Editing a nanobody against a DUF6429 protein

The target was a DUF6429 domain-containing protein from Pseudomonadota: MGDPEIDVDLIDEAVLALMFLTLQREDRQLPIWRAWKSFDWAAMGRLHEKDLILDPVGKAKSVVITEEGRRRSEAAFYRLFACREESQATSEG

The starting binder was this nanobody: EVQLVESGGGLVQPGGSLRLSCTTSTSLKNLFLIGWYRQAPGKQRELVASIFSDGERNYADSMKGRFTISRDNARNTVFLEMNNLTTEDTAVYYCNAVLLNPDNSLIQYWGQGTQVTVSS

Backbone model:
């Protein structure tokens, strides 16, 4: 009995989405963001190959995320984990 | 060691334009991020605009289409084109460059700043 085929791009998307939770500014004055990198190393390597994060190899607990990586991490997070939208009463007047 | 030289500041009337330049002592390709910050008297230094090595730009929300950052890799120069200036844009403008070390630590370099004064 064979195991199902795994879509690694979906894994990478989930990892990127979870990295959103740990986004922090490198410095309050700089537009540079880091996220924690304690995830599957193959996924981290693929995210680096996709230019969504910088090189994850090293002693630091975090990795620099690119601007595209940051935007996609936010988008992936809300797509995967946001609760069903409640109806909103909007008044357009 | 990276040296940054700003130029282009000066006195301008409201509604006017200025173009700031920052020339670096190294290839722009060696820099992770380069951009412009400003500091008005009594205020904290704030981001104006920056450009990453891959060409992606970042602007502070308050600059909303009035300011444009660009670069000339051949001349190792980054520009800030400022349009429709108001007195609230009066500040010292600083060039900032960020180098990424192989261990992913960051080194920042700052220019000495150039004064922009918007006065009627």
């Amino acid at each position: 009995m064979g195991d199902p085929e795994i879509d690694v791009d979906l894994i990478d998307e989930a990892v990127l989405a979870l990295m959103f939770l740990t986004l922090q500014r490198e410095d309050r004055q700089l537009p540079i963001w880091r996220a924690w990198k304690s995830f599957d190393w193959a996924a981290m390597g693929r995210l680096h190959e996709k230019d969504l994060i910088l090189d994850p190899v090293g002693k630091a607990k975090s990795v620099v995320i690119t601007e595209e990586g940051r935007r996609r991490s936010e988008a992936a997070f809300y797509r995967l984990f946001a609760c069903r939208e409640e109806s909103q009463a909007t008044s357009e007047g | 060691e990276v040296q940054l030289v700003e130029s282009g500041g000066g006195l301008v009337q409201p509604g006017g334009s200025l173009r700031l330049s920052c020339t670096t002592s190294t290839s722009l390709k060696n820099l992770f991020l380069i951009g412009w910050y400003r500091q008005a008297p009594g205020k904290q230094r704030e981001l104006v605009a920056s450009i990453f090595s891959d060409g992606e730009r970042n602007y502070a929300d308050s600059m909303k289409g009035r300011f444009t950052i660009s670069r000339d890799n051949a001349r190792n120069t980054v520009f800030l084109e400022m349009n429709n200036l108001t007195t609230e844009d009066t500040a010292v403008y600083y060039c900032n460059a960020v180098l990424l070390n192989p261990d992913n630590s960051l080194i920042q370099y700052w220019g000495q700043g150039t004064q922009v004064t918007v006065s009627s």

All structures and binding outcomes described here were computed, not measured.

The first variant changed the binder's Glu56 to Asn in the CDR2 loop and Ser105 to Gly in CDR3 (numbering is sequential along each chain). Neither old residue had known contacts, because the starting design could not be placed reliably on the target. In the model, the pair appeared to leave the binder no better or worse at binding. Its placement remained uncertain, and the starting design stayed the running best.

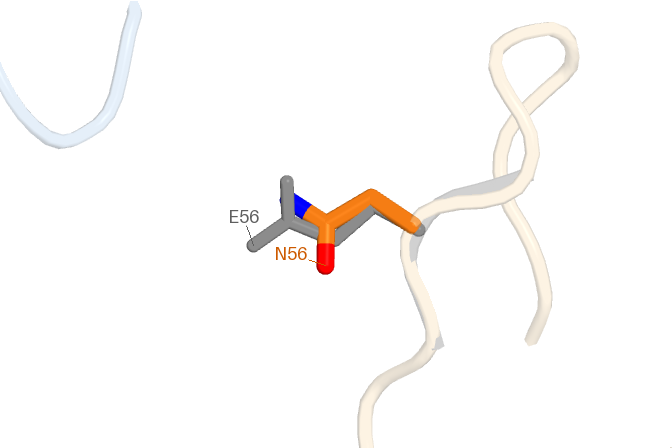
Glu56 to Asn, with the old side chain gray and the new one orange; target residues, blue in close-ups, are too distant to appear here. The close-ups each come from a single predicted structure, whose polar contacts are dashed; the text counts only contacts that most of the models share.

Next came Glu56 to His with Gln108 to Leu in CDR3, again at positions with no established partners. Judged against the running best, this variant's predicted hold on the target was neither firmer nor looser. There was still no dependable pose to interpret, and neither edit was kept.

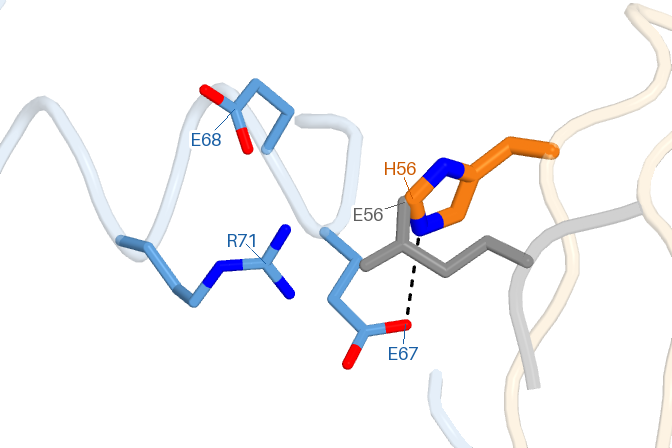
Glu56 to His, with the target's Glu67, Glu68 and Arg71.

The third variant combined Asn58 to Tyr in CDR2 with Ser105 to Tyr, replacing two small polar residues whose contacts were unknown. With these edits introduced, binding was predicted to improve greatly. The binder now took a definite position, with Tyr58 against the target's Leu30 and Pro31, and Tyr105 against its Ala60. Broad rings probably gave these nonpolar loop residues more surface to rest on, though neither tyrosine could be credited separately. This became the running best.

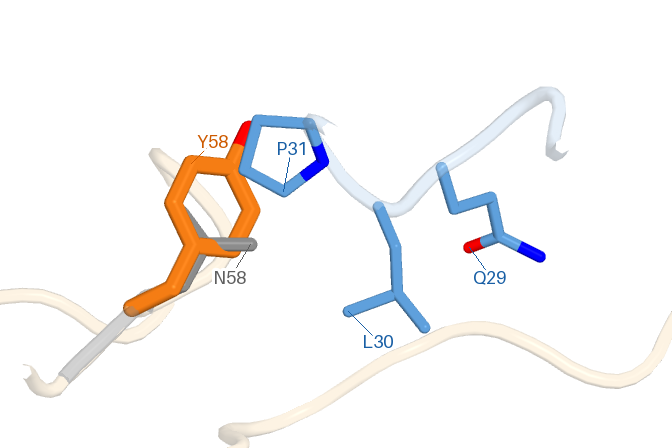
Asn58 to Tyr, with the target's Gln29, Leu30 and Pro31.

Phe52 to Leu in CDR2 was then paired with Asn104 to Ala in CDR3. Phe52 had rested on the target's Pro31. Asn104 had hydrogen-bonded through its backbone to the target's Arg34, and through its side chain to the target's backbone at Asp55 and Val57. The predicted consequence was much worse binding. The variant had no reliable pose and was dropped. Losing the ring against proline, altering residue 104, or both could have been responsible.

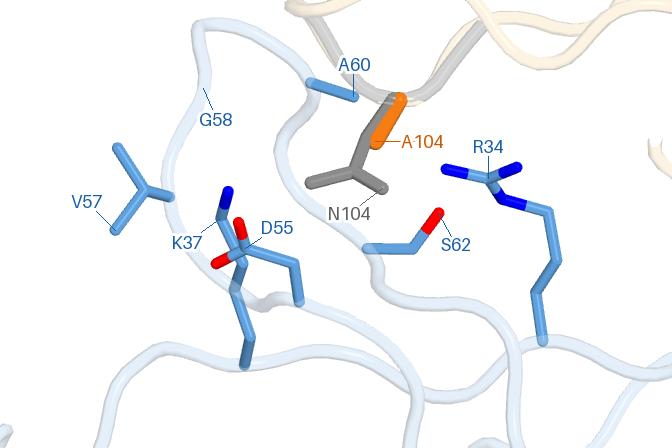
Asn104 to Ala, with target residues including Arg34, Asp55 and Val57.

Another variant carried Leu33 to Val in CDR1 and Tyr58 to Pro. Leu33 had lain against the target's Leu30 and Ile32, and Tyr58 against its Leu30 and Pro31. The variant's computed affinity decreased sharply. It could no longer be placed with confidence and was set aside. Both edits trimmed side chains facing the same hydrophobic loop, and proline may also have distorted the binder's backbone.

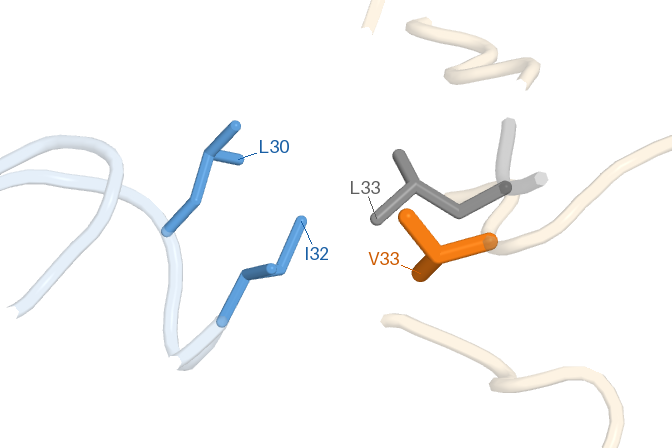
Leu33 to Val, with the target's Leu30 and Ile32.

Ser50 to Ile in CDR2 came with Asp103 to Tyr in CDR3. Ser50 had only grazed the target's Leu30, while Asp103 had leaned on the target's Lys59 and shared a backbone-to-backbone hydrogen bond with its Ala60. In the model, these edits appeared to leave the binder far worse at binding. No clear pose survived, and neither edit was kept. Added bulk at either site might have disturbed the fit.

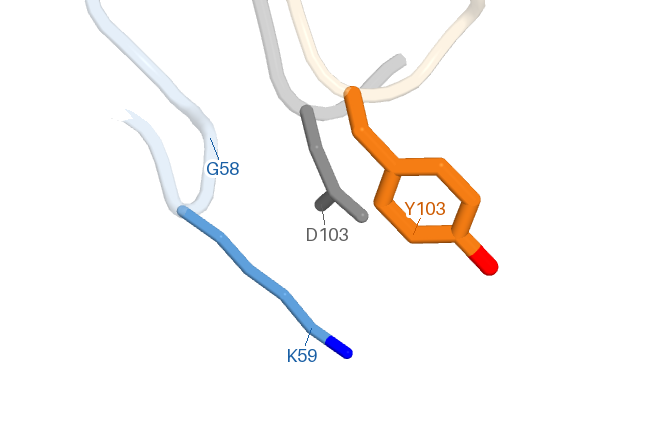
Asp103 to Tyr in the paired variant, with the target's Gly58 and Lys59.

Asn104 to Tyr was tried alone, replacing the residue that hydrogen-bonded to the target's Arg34, Asp55 and Val57. Compared with the running best, the variant's modelled hold was far looser. Its position on the target became uncertain, and it was discarded. The asparagine had sat close to the target's backbone, where there was probably too little room for a large ring.

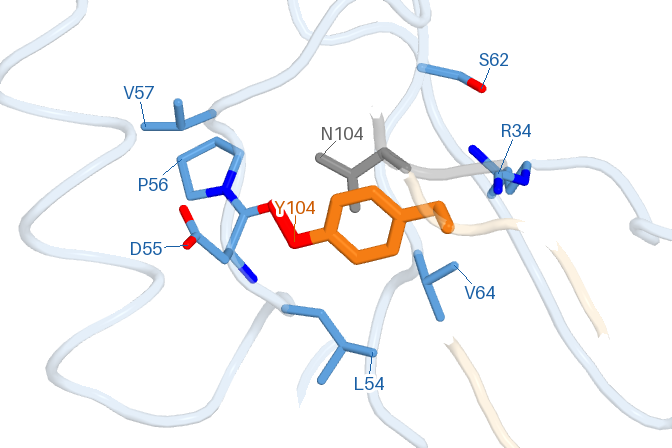
Asn104 to Tyr, with target residues including Arg34, Asp55 and Val57.

Asp103 to Tyr then appeared on its own, at the position touching the target's Lys59 and Ala60. With this single edit introduced, binding was expected to weaken severely. The pose again became unreliable and the edit was rejected, having done large damage without any change at Ser50. A small, negatively charged aspartate plausibly suited the positive lysine better than a bulky, neutral ring did.

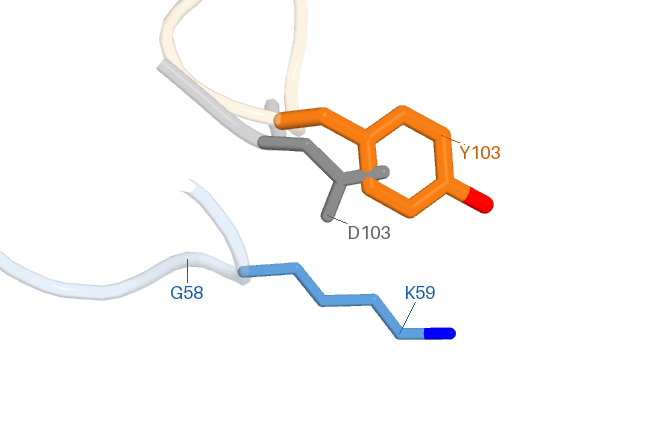
Asp103 to Tyr alone, with the target's Gly58 and Lys59.

The next edit was Gln108 to Tyr, where the glutamine had made only glancing contact with the target's Asp27. Here the predicted consequence was improved binding. Tyr108 formed a hydrogen bond to Asp27, likely because its long, rigid side chain held a hydroxyl within reach of the carboxylate. The variant became the running best.

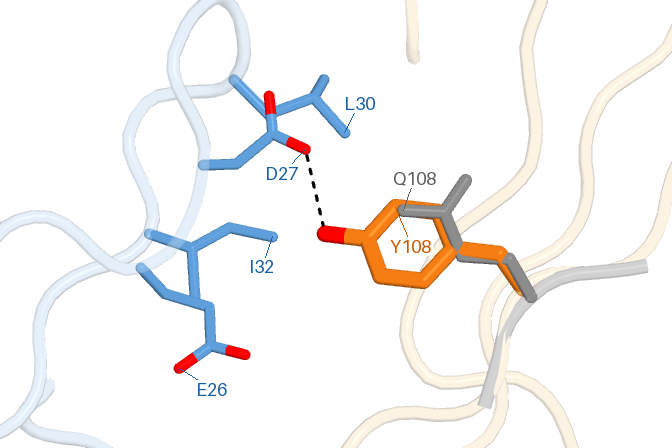
Gln108 to Tyr, with the target's Glu26, Asp27, Leu30 and Ile32.

Asp103 to Trp followed, replacing the aspartate that still lay against the target's Lys59 and bonded to the backbone of its Ala60. The variant's predicted affinity decreased, and the edit was not kept. Tryptophan preserved both contacts, so they did not explain the decline. As with tyrosine, lost negative charge or extra bulk beside the lysine may have been the cost.

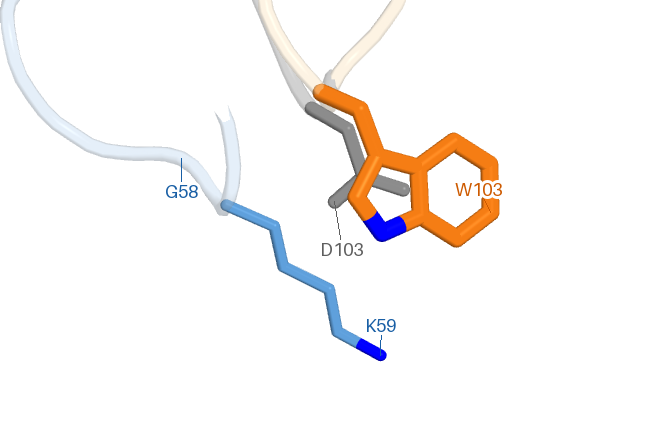
Asp103 to Trp, with the target's Gly58 and Lys59.

Glu56 to Phe was combined with Asn104 to Gly. Glu56 had no consistent partner, while Asn104 at this stage hydrogen-bonded to the target's Arg34 and Asp55. In the model, the pair appeared to make the binder better at binding, and both edits were carried forward. Phe56 brushed the target's Pro31. Gly104 kept the backbone bond to Arg34 but lost the bond to Asp55, and the binder's Leu106 newly settled against the target's Val64.

Asparagine's side-chain bonds were therefore dispensable in this setting. Glycine can adopt backbone angles that are unfavorable for alanine and tyrosine, which may have let CDR3 sit more comfortably. Removing Glu56 may also have eased repulsion from acidic target residues such as Glu67, but the two effects could not be separated.

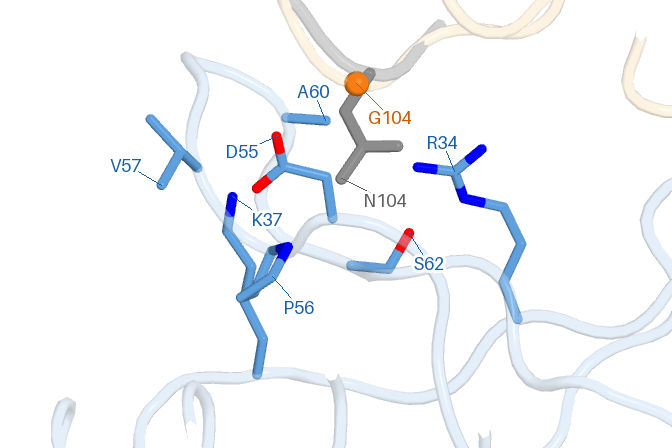
Asn104 to Gly, with target residues including Arg34, Asp55 and Val57.

In CDR1, Leu28 to Ile and Asn30 to Arg altered two residues with no lasting target contact. Judged against the running best, the variant's computed hold was about the same. Neither new side chain engaged the target either, which probably explained why even an added charge mattered so little. The running best was unchanged.

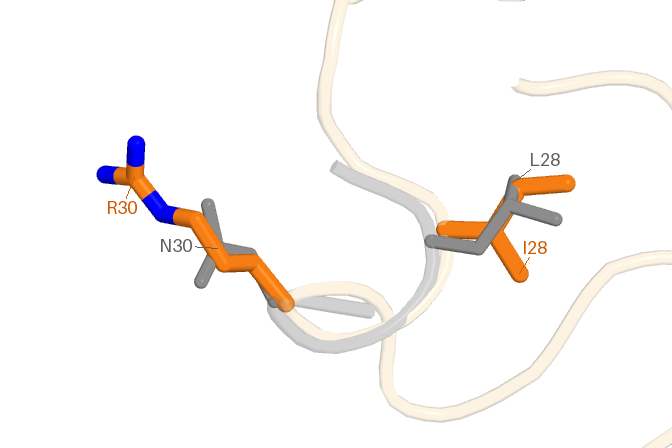
Leu28 to Ile and Asn30 to Arg, with no target residue near enough to draw.

Ser50 to Arg and Tyr105 to Arg came next. The serine had lightly touched the target's Leu30, and the tyrosine had rested on its Ala60. With both arginines introduced, binding was predicted to weaken greatly. The variant lacked a trustworthy pose and was dropped. Long, charged side chains were probably poor partners for these nonpolar residues, and Arg105 might also have been repelled by the target's nearby Arg34 and Lys59.

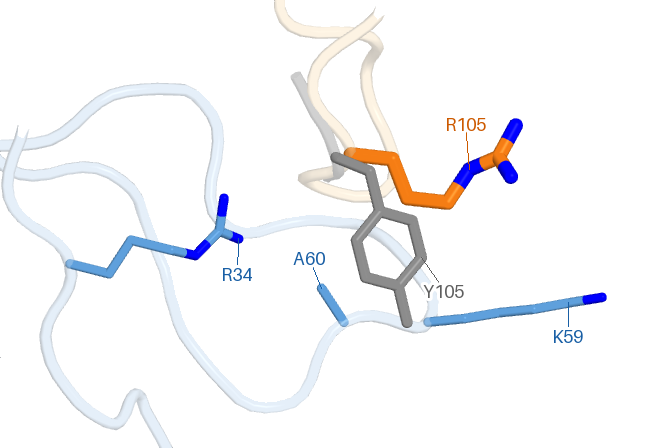
Tyr105 to Arg, overlaid on the earlier design's pose, with the target's Arg34, Lys59 and Ala60.

Leu31 to Ile was paired with Leu33 to Pro, both in CDR1. Leu31 had no regular contact, whereas Leu33 had pressed against the target's Leu30 and Ile32. The modelled consequence was better binding, making this the running best. Ile31 remained out of steady contact and Pro33 only skimmed those two target residues. Elsewhere, however, the binder's Phe56 now lay against the target's Glu67, and its Leu100 against the target's Asp55. A compact, rigid proline may have reshaped CDR1 or let the binder seat differently, though its role was not isolated from that of Ile31.

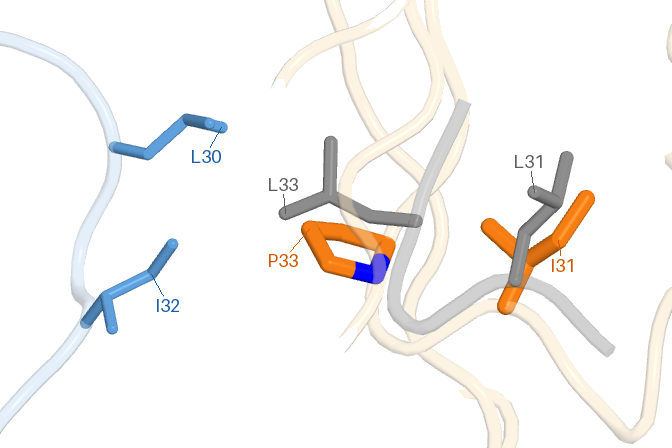
Leu33 to Pro and Leu31 to Ile, with the target's Leu30 and Ile32.

Ile34 to Thr changed a neighboring CDR1 residue that had no persistent contact with the target. The variant's predicted affinity was maintained. Threonine found no partner either, suggesting that the interface was indifferent to this smaller, more polar side chain. The edit was not carried forward.

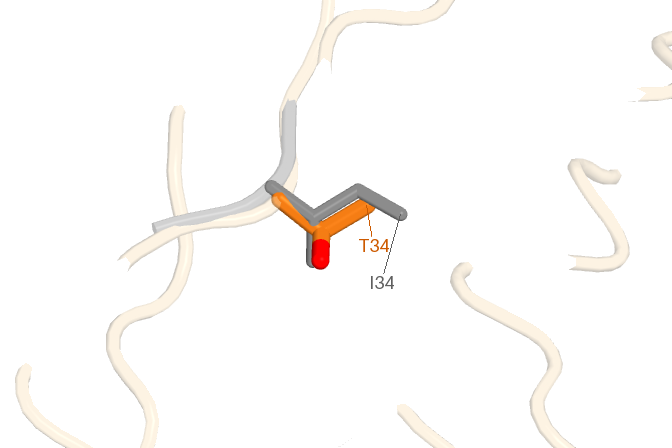
Ile34 to Thr, with no target residue near enough to draw.

Phe56 to Arg replaced the ring lying against Glu67, in a helix of the target. In the model, the edit appeared to leave binding no better or worse. Arg56 stayed against Glu67 and added a salt bridge to it, while the binder's Pro33 met the target's Ile32 more fully. The new attraction may have been offset by the cost of stripping water from charged groups and restraining a flexible side chain. Phe56 was retained.

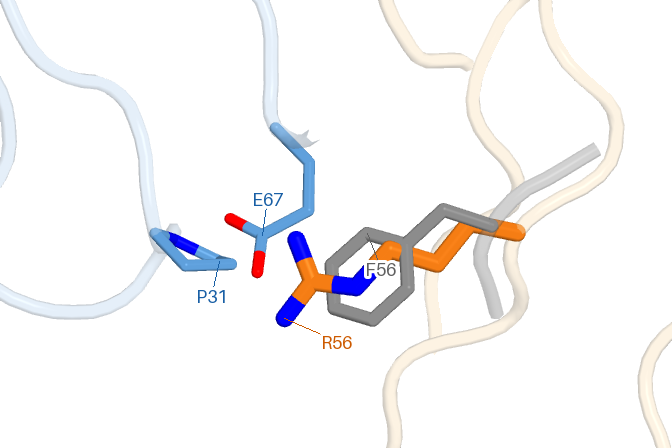
Phe56 to Arg, with the target's Pro31 and Glu67.

The best design overall carried Leu31 to Ile, Leu33 to Pro, Glu56 to Phe, Asn58 to Tyr, Asn104 to Gly, Ser105 to Tyr and Gln108 to Tyr. It had a confidently modelled interface and was predicted to bind far better than the starting design.

Its sequence was: EVQLVESGGGLVQPGGSLRLSCTTSTSLKNIFPIGWYRQAPGKQRELVASIFSDGFRYYADSMKGRFTISRDNARNTVFLEMNNLTTEDTAVYYCNAVLLNPDGYLIYYWGQGTQVTVSS

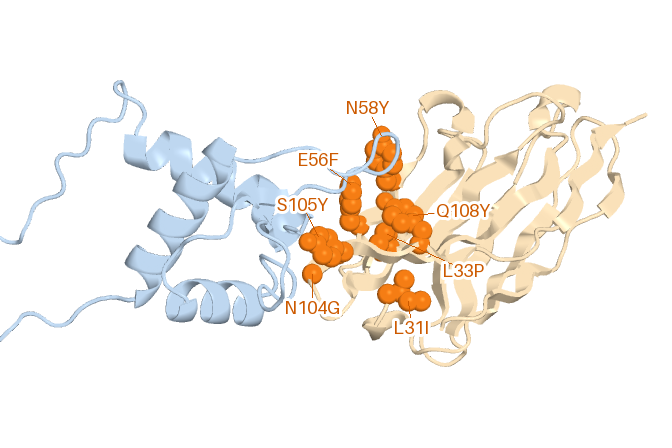
The final complex, with the target pale blue, the binder pale orange and the side chains that differ from the start as orange spheres.

Against this target, the predictions favored aromatic and other hydrophobic side chains over the loop from Leu30 to Ile32 and around Leu54 and Val64. The binder's Phe52 and Tyr58 covered the target's Pro31, Phe32 and Leu106 each spanned its Ile32 and Val64, and Leu100 met its Leu54 and Asp55. The framework also took part, with Arg45 and Leu47 making backbone hydrogen bonds to the target's Gln29, and Leu47 touching its Leu30. Most of these positions were never varied, so their roles rested on the modelled structure.

In CDR3, the predictions favored a small acidic residue at 103 beside the target's Lys59, glycine at 104 with its backbone bonded to Arg34, a tyrosine ring at 105 over Ala60, and a tyrosine at 108 reaching Asp27. The preferences at 103 and 108 came from single edits, while Gly104 and Tyr105, like Pro33 and Tyr58, arrived in paired edits. Binder position 56 accepted phenylalanine or arginine about equally.

The predictions most clearly disfavored large rings at binder positions 103 and 104. They also went against paired edits that enlarged Ser50 or removed the rings at 52, 58 or 105, though the responsible edit in each pair was less certain.